Side-chain preferences of a minibinder against 1,4-dihydroxy-2-naphthoyl-CoA hydrolase

The surface that the binder covered on bacterial 1,4-dihydroxy-2-naphthoyl-CoA hydrolase consisted mainly of β-strands, bordered by loops and a stretch of helix. It presented nonpolar side chains interspersed with hydroxyl groups, exposed backbone and a few charged residues. All structures and outcomes described here came from computation, and no affinity was measured.

The target had the sequence: MLSTTRRVEFRDTDAAGIMHFSAFFPMMESAEHELLRSWGMSVMPRERGPNDVTWPRVAATCDYLAAARFEDILAINVSVLKVGNSSVQYGFDFSRDETPIAKGTLTAVCCRLDTSGLTKVPIPDSVRQLMQG

The starting design, a 77-residue minibinder, had the sequence: GKLSKEEIERLVEKYLPKFKKDFPRFSEEDLKLLMRFSFDALSEFGASEKELFNSLYNTISYYQREGKPLLPGSKFN

Structure prediction before any mutation:
Amino acid sequence: MLSTTRRVEFRDTDAAGIMHFSAFFPMMESAEHELLRSWGMSVMPRERGPNDVTWPRVAATCDYLAAARFEDILAINVSVLKVGNSSVQYGFDFSRDETPIAKGTLTAVCCRLDTSGLTKVPIPDSVRQLMQG
Amino acid sequence: GKLSKEEIERLVEKYLPKFKKDFPRFSEEDLKLLMRFSFDALSEFGASEKELFNSLYNTISYYQREGKPLLPGSKFN
Repeated sequence: MLSTTRRVEFRDTDAAGIMHFSAFFPMMESAEHELLRSWGMSVMPRERGPNDVTWPRVAATCDYLAAARFEDILAINVSVLKVGNSSVQYGFDFSRDETPIAKGTLTAVCCRLDTSGLTKVPIPDSVRQLMQG
Repeated sequence: GKLSKEEIERLVEKYLPKFKKDFPRFSEEDLKLLMRFSFDALSEFGASEKELFNSLYNTISYYQREGKPLLPGSKFN
């Protein structure tokens, strides 16, 4: 689990200063990256190596529970919900002062990228232990 | 439960025309690959067919709106 925060910026809001539903997706993406960095990983390694894997996101959901406004500080709790053979689902709980604001998910697939394209591969055992543990 | 390879291909064929129509800026190859990965992963996690479609459709809509490629190494047209 990782806890982080994001301020609702003006670019995240409509003309009334209320956060757009679509602004949650970039915040989830950034929080996913923070979680991976906390494990010493990147969502897409810059250099190829014998165990280079990348994590294309193949699905996202977000349930909108309450309004957030310009200048609100959102707490974001990131967790691993489910781990499959080659796939993982992350959960995201957004809150303001313990009030639930949104709940989202991102689903990613463990792949290797080479000149022939993307190939789905099993999650390496060391990574699986971080996700479960 | 988890879909077989044959079941995944049937769903890809079922929904590909709608995805091509609604998301013409992405290549058919990228749409198919993403659908295969998404349906496989989500069905493994217990999603219904309606949940599979809705989740993926919304995800692709987000990528198109943001001008992002669907997959690493692909291009946005």

The binder met this surface through its second and third helices and the loop that followed them. Each mutant was compared with the parent sequence, meaning the best design up to that point, and replaced it only if it came out ahead.

The first mutant combined F37Y and E44K in the second helix and was predicted to impair binding. F37 had rested against target C111, L118 and K120; the tyrosine exchanged L118 for target V109 and hydrogen-bonded to the K120 backbone. E44 had formed hydrogen bonds with target S87 and the backbone of target N85, whereas the lysine lost these and brought a positive charge close to target K120. Repulsion was a plausible cause, although neither mutation was tested alone.

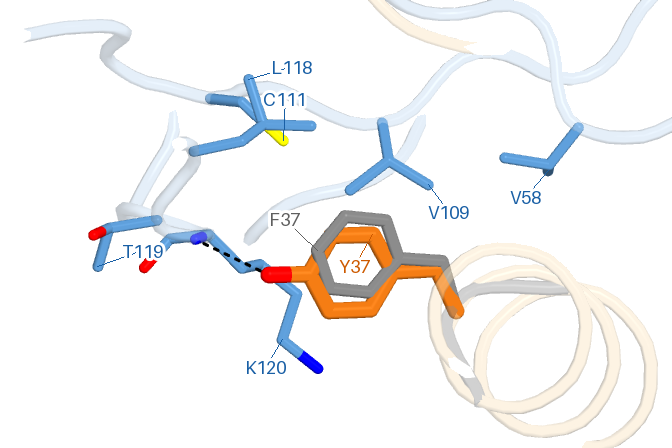
F37Y near target V109, C111, L118 and K120, with the old side chain in gray, the new one in orange and target residues in blue. The close-ups each come from a single predicted structure, whose polar contacts are dashed; some don't hold up in repeat predictions, and the text doesn't count them.

S38T and D40E, made together in the same helix, came out far behind in the prediction. Threonine retained the packing and backbone hydrogen bond that serine had made with target V58, and glutamate retained the salt bridge to target K120. The contacts therefore did not explain the large penalty for these chemically conservative changes.

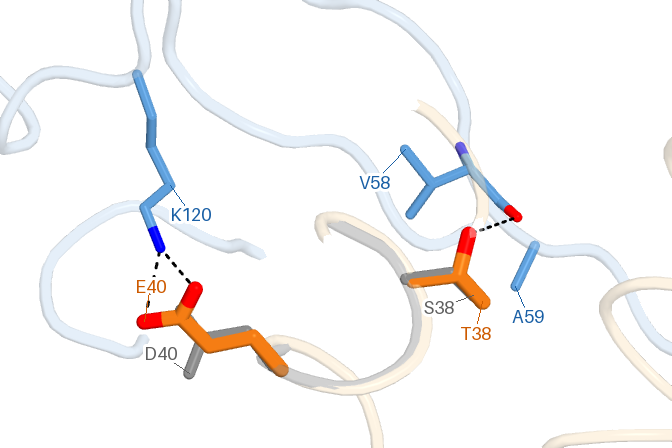
S38T and D40E with target V58, A59 and K120.

R65K, in the third helix, left predicted binding essentially unchanged. The arginine had only grazed target S22, and the lysine found no lasting partner, which suggested a peripheral position. The starting design remained the parent sequence.

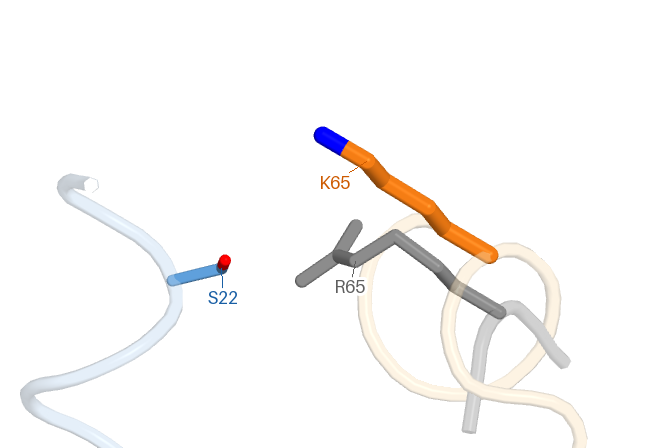
R65K beside target S22.

L42E, in the second helix, was predicted to improve binding. Leucine had lain against the target strand residues A59 and T107, and glutamate preserved that packing while adding a hydrogen bond to T107. Its methylene groups probably stood in for the leucine, leaving the carboxylate to satisfy the polar part of the threonine. This mutant became the parent sequence.

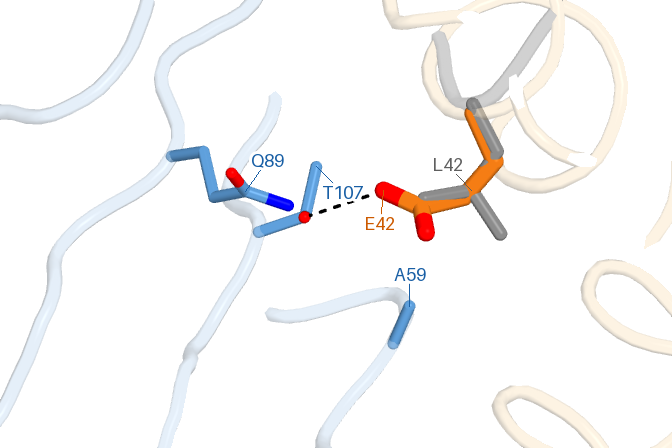
L42E with target A59, Q89 and T107.

On that background, S38N came out behind. Asparagine still hydrogen-bonded to the backbone of target V58 but no longer packed against that residue, and binder E44 lost its bond to target S87 while gaining contact with target G84. A side chain larger than serine may have fitted poorly so close to the strand.

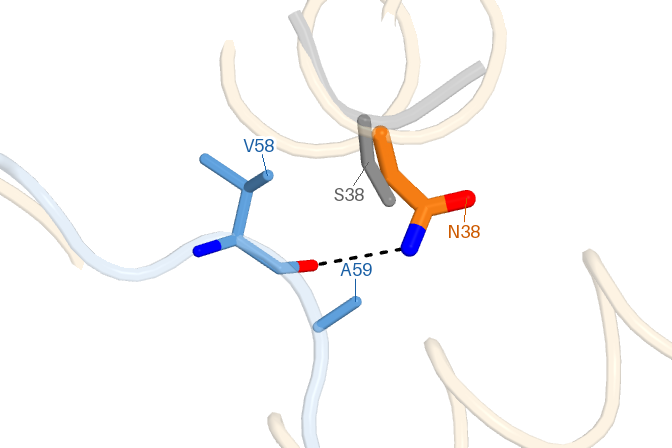
S38N next to target V58 and A59.

The prediction for L34F, also in the second helix, was one of impaired binding. Leucine had contacted target V58, and the ring reached target R57 as well, but binder F37 lost its contact with target K120. In this setting, the added bulk apparently came at a cost to the packing one helical turn away.

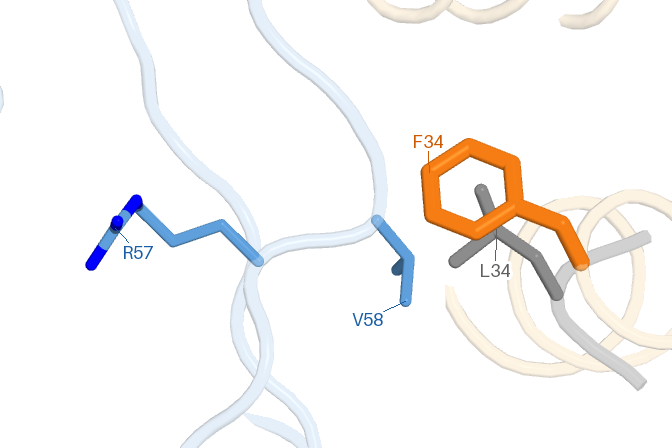
L34F with target R57 and V58.

R65N made no appreciable difference to the prediction and was not retained. In the model of the current parent sequence, the arginine lay against target S22 and hydrogen-bonded to it, whereas asparagine made no persistent contact. As with lysine, the result implied that this interaction contributed little.

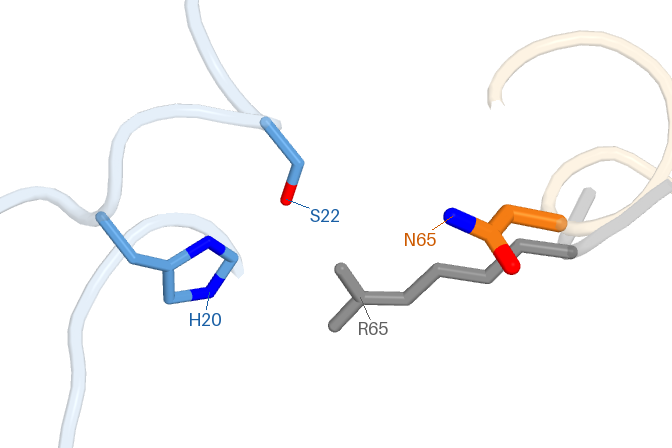
R65N near target H20 and S22.

E42P was predicted to impair binding severely. Proline lost the hydrogen bond to target T107 and scarcely reached either T107 or target A59, while binder F45 also parted from T107. A new hydrogen bond from binder S55 to the backbone of target A60 did not compensate. Because proline lacks a backbone amide hydrogen, it may also have disturbed the second helix.

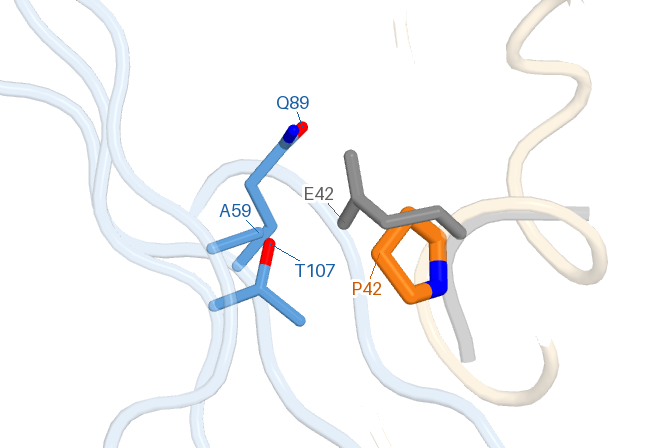
E42P with target A59, Q89 and T107.

The reversion E42L, paired with T59F in the third helix, finished level with the parent sequence in the prediction. Leucine gave up the hydrogen bond to target T107. At binder position 59, threonine had touched target A59 and bonded to the backbone of target A60, whereas phenylalanine lacked that bond but lay along target R57, V58, A59 and A60. Since leucine had earlier fared worse than glutamate, the broader packing probably offset the reversion. Neither mutation was kept.

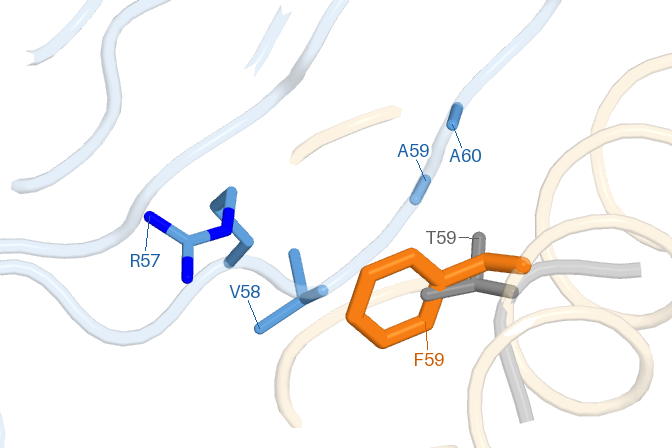
T59F alongside target R57, V58, A59 and A60.

P72E, in the loop after the third helix, fell behind in the prediction. Proline had nestled among target M44, P56 and L118. Glutamate kept only the M44 contact and placed its charge near target E29, so lost nonpolar packing and repulsion were both likely contributors.

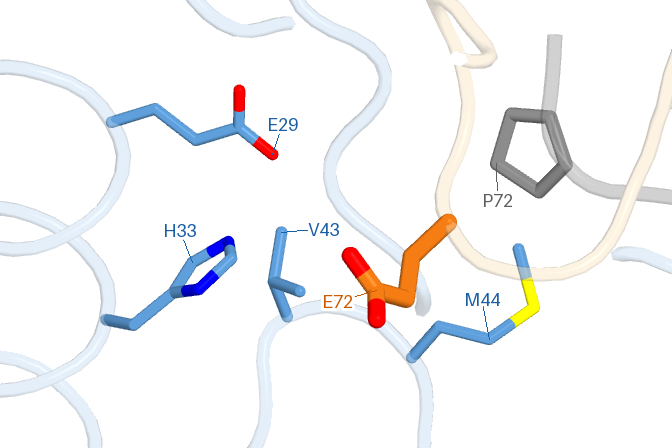
P72E with target E29, H33, V43 and M44, the old binder superimposed on the new pose.

The mutant carrying E42D and Y63F came out far behind. Aspartate preserved the hydrogen bond to target T107 but, being a methylene shorter, lost the packing against target A59 and T107; binder E44 also lost its bond to the backbone of target N85. In the third helix, either aromatic residue at position 63 merely brushed target R57. The contacts pointed to the shortened acid, but a contribution from Y63F could not be excluded.

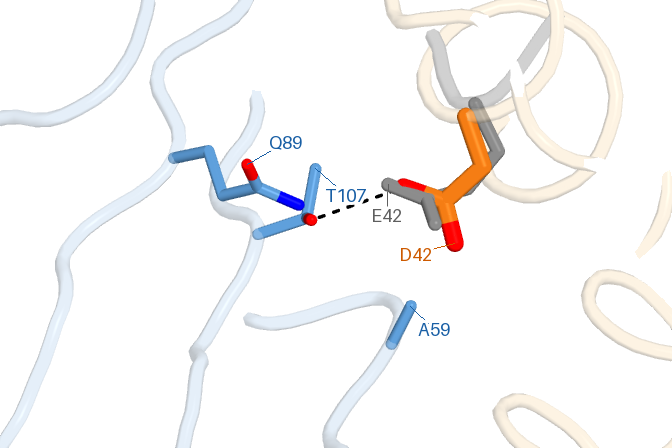
E42D with target A59, Q89 and T107.

P72L was predicted to impair binding. Leucine touched target P56 but relinquished target M44 and L118, although binder F37 gained contact with target V109. With both a charged and a nonpolar replacement disfavored, the proline seemed to matter for its shape or its restraint of the loop.

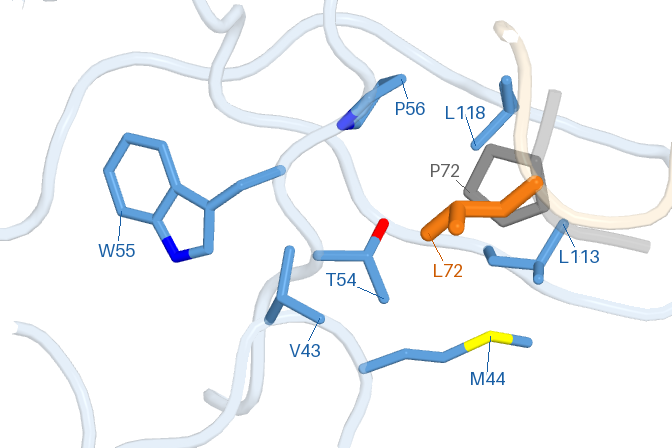
P72L among target M44, P56, L113 and L118.

L34F, this time combined with the loop mutation L71Y, came out ahead in the prediction. Where L34 had touched only target V58, F34 also met target P56 and L118. Y71 preserved the leucine's contact with target L118 and extended to target L113. Binder P72 moved from target P56 to L113, binder F37 gained target V109, and binder E44 lost its bond to target N85. L34F alone had been unfavorable, so the tyrosine may have helped the ring settle into this hydrophobic patch, although L71Y was not tested by itself. Both mutations joined L42E in the parent sequence.

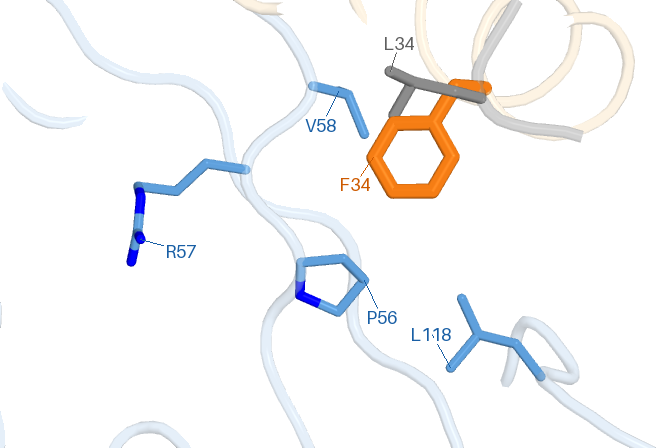
L34F with target P56, R57, V58 and L118.

With E42R, predicted binding was impaired. Arginine stayed against target A59 but neither packed against target T107 nor bonded to it, and binder F45 lost contact with T107 too. The longer, positively charged side chain appeared less suited to that threonine than glutamate had been.

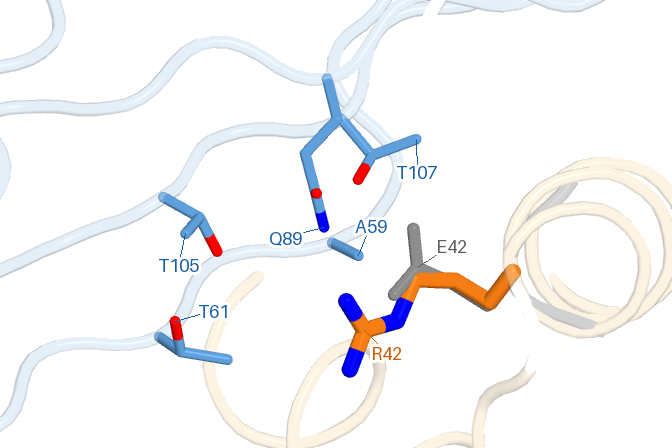
E42R near target A59, T61, Q89 and T107.

S38E together with L56I, in the third helix, was predicted to impair binding greatly. The binder adopted a different pose, in which residue 38 had left target V58 to lie against target G84 and bond to target S87 and the N85 backbone. Binder L56 had made only glancing contact with target V58, and isoleucine had no stable partner. Glutamate may have been too large for the serine's site, though the pair of mutations left the cause uncertain.

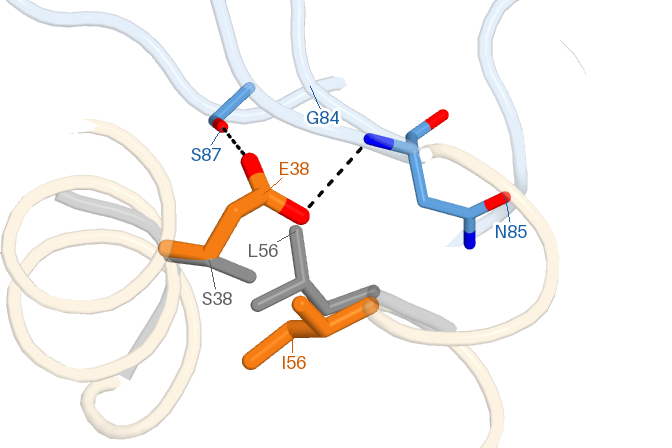
S38E and L56I with target G84, N85 and S87, the old binder superimposed on the new pose.

A41P, in the second helix, came out behind the parent sequence. Alanine had sat at the limit of contact with target S87, T107 and V109. Proline pressed against S87, but binder F45 lost target V88 and T107. As at position 42, proline may have distorted the helix and displaced this aromatic ring.

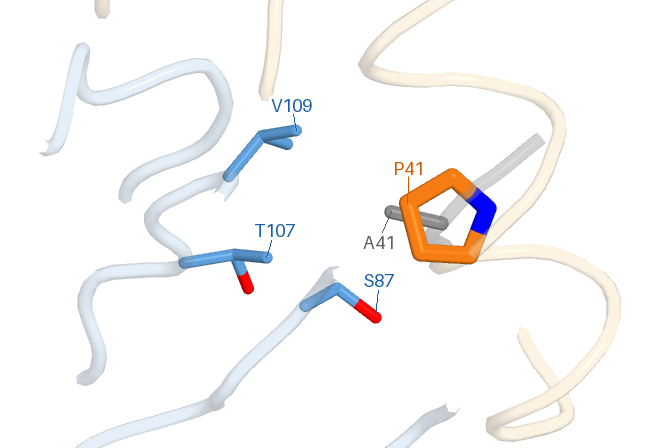
A41P beside target S87, T107 and V109.

T59I improved predicted binding and was carried forward. Threonine had contacted target V58 and A59 and hydrogen-bonded to the backbone of target A60; isoleucine gave up the bond but covered the target from R57 to A60. Binder N58 now packed against A60 and bonded to its backbone, and binder E44 regained its bond to target N85. In agreement with the earlier phenylalanine, a larger nonpolar residue seemed to suit this position, here with a neighbor taking over the polar role.

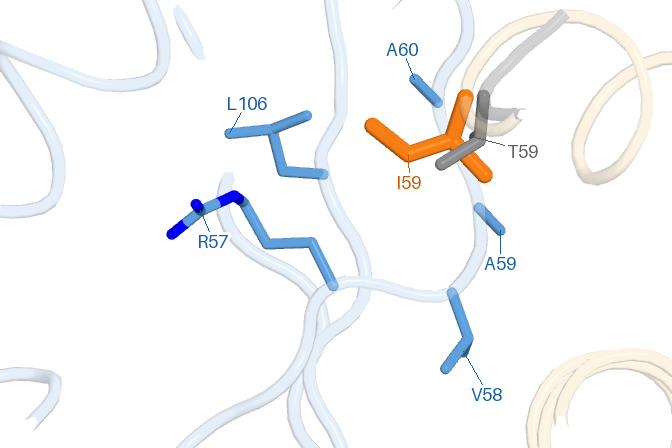
T59I alongside target R57, V58, A59 and A60.

F45Y, in the second helix, was about neutral in the prediction and was not adopted. Tyrosine retained the backbone hydrogen bond to target K82 and the packing against target K82, S87 and Q89. It exchanged packing against target V83, G84 and V88 for hydrogen bonds to G84, S87 and V88, while binder E44 lost its bond to target N85. The new bonds may simply have balanced these losses and the cost of burying a hydroxyl.

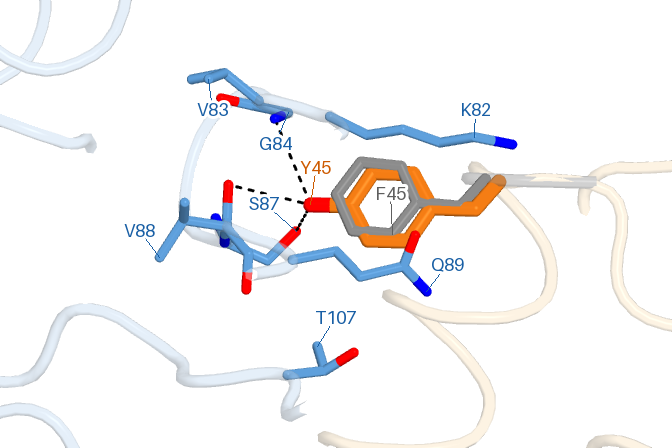
F45Y among target K82, V83, G84, S87, V88 and Q89.

The best design overall thus carried L34F, L42E, T59I and L71Y. It came out far ahead of the starting design, and its interface was predicted with confidence.

Its sequence was: GKLSKEEIERLVEKYLPKFKKDFPRFSEEDLKLFMRFSFDAESEFGASEKELFNSLYNIISYYQREGKPLYPGSKFN

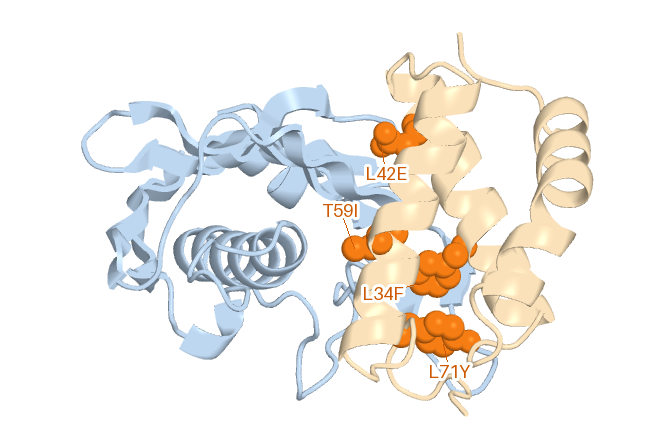
The final complex, with the target in pale blue, the binder in pale orange and the side chains that differed from the start as orange spheres.

Taken together, the predictions favored a binder that covered the target's strands and adjoining loops with nonpolar side chains. Isoleucine at binder position 59 suited target R57 to A60, and aromatic residues at 34 and 71, when present together, suited the patch around target L118, with proline preferred at 72. The rings of binder F37, near target V109 and C111, and binder F45, between target K82 and Q89, supplied further packing, and tyrosine was tolerated at 45.

At polar positions, the predictions favored side chains of the appropriate reach: a small serine at binder position 38 against the backbone of target V58, and glutamate at 42, which both packed against target T107 and bonded to it. Salt bridges from binder D40 to target K120 and from binder K68 to target E29 were present in the final model but were not tested in isolation, and binder position 65 appeared permissive. The predictions disfavored larger residues at 38, proline at 41 or 42, and arginine at 42. With less certainty about cause, they also argued against aspartate at 42 and against placing like charges beside target K120 or E29.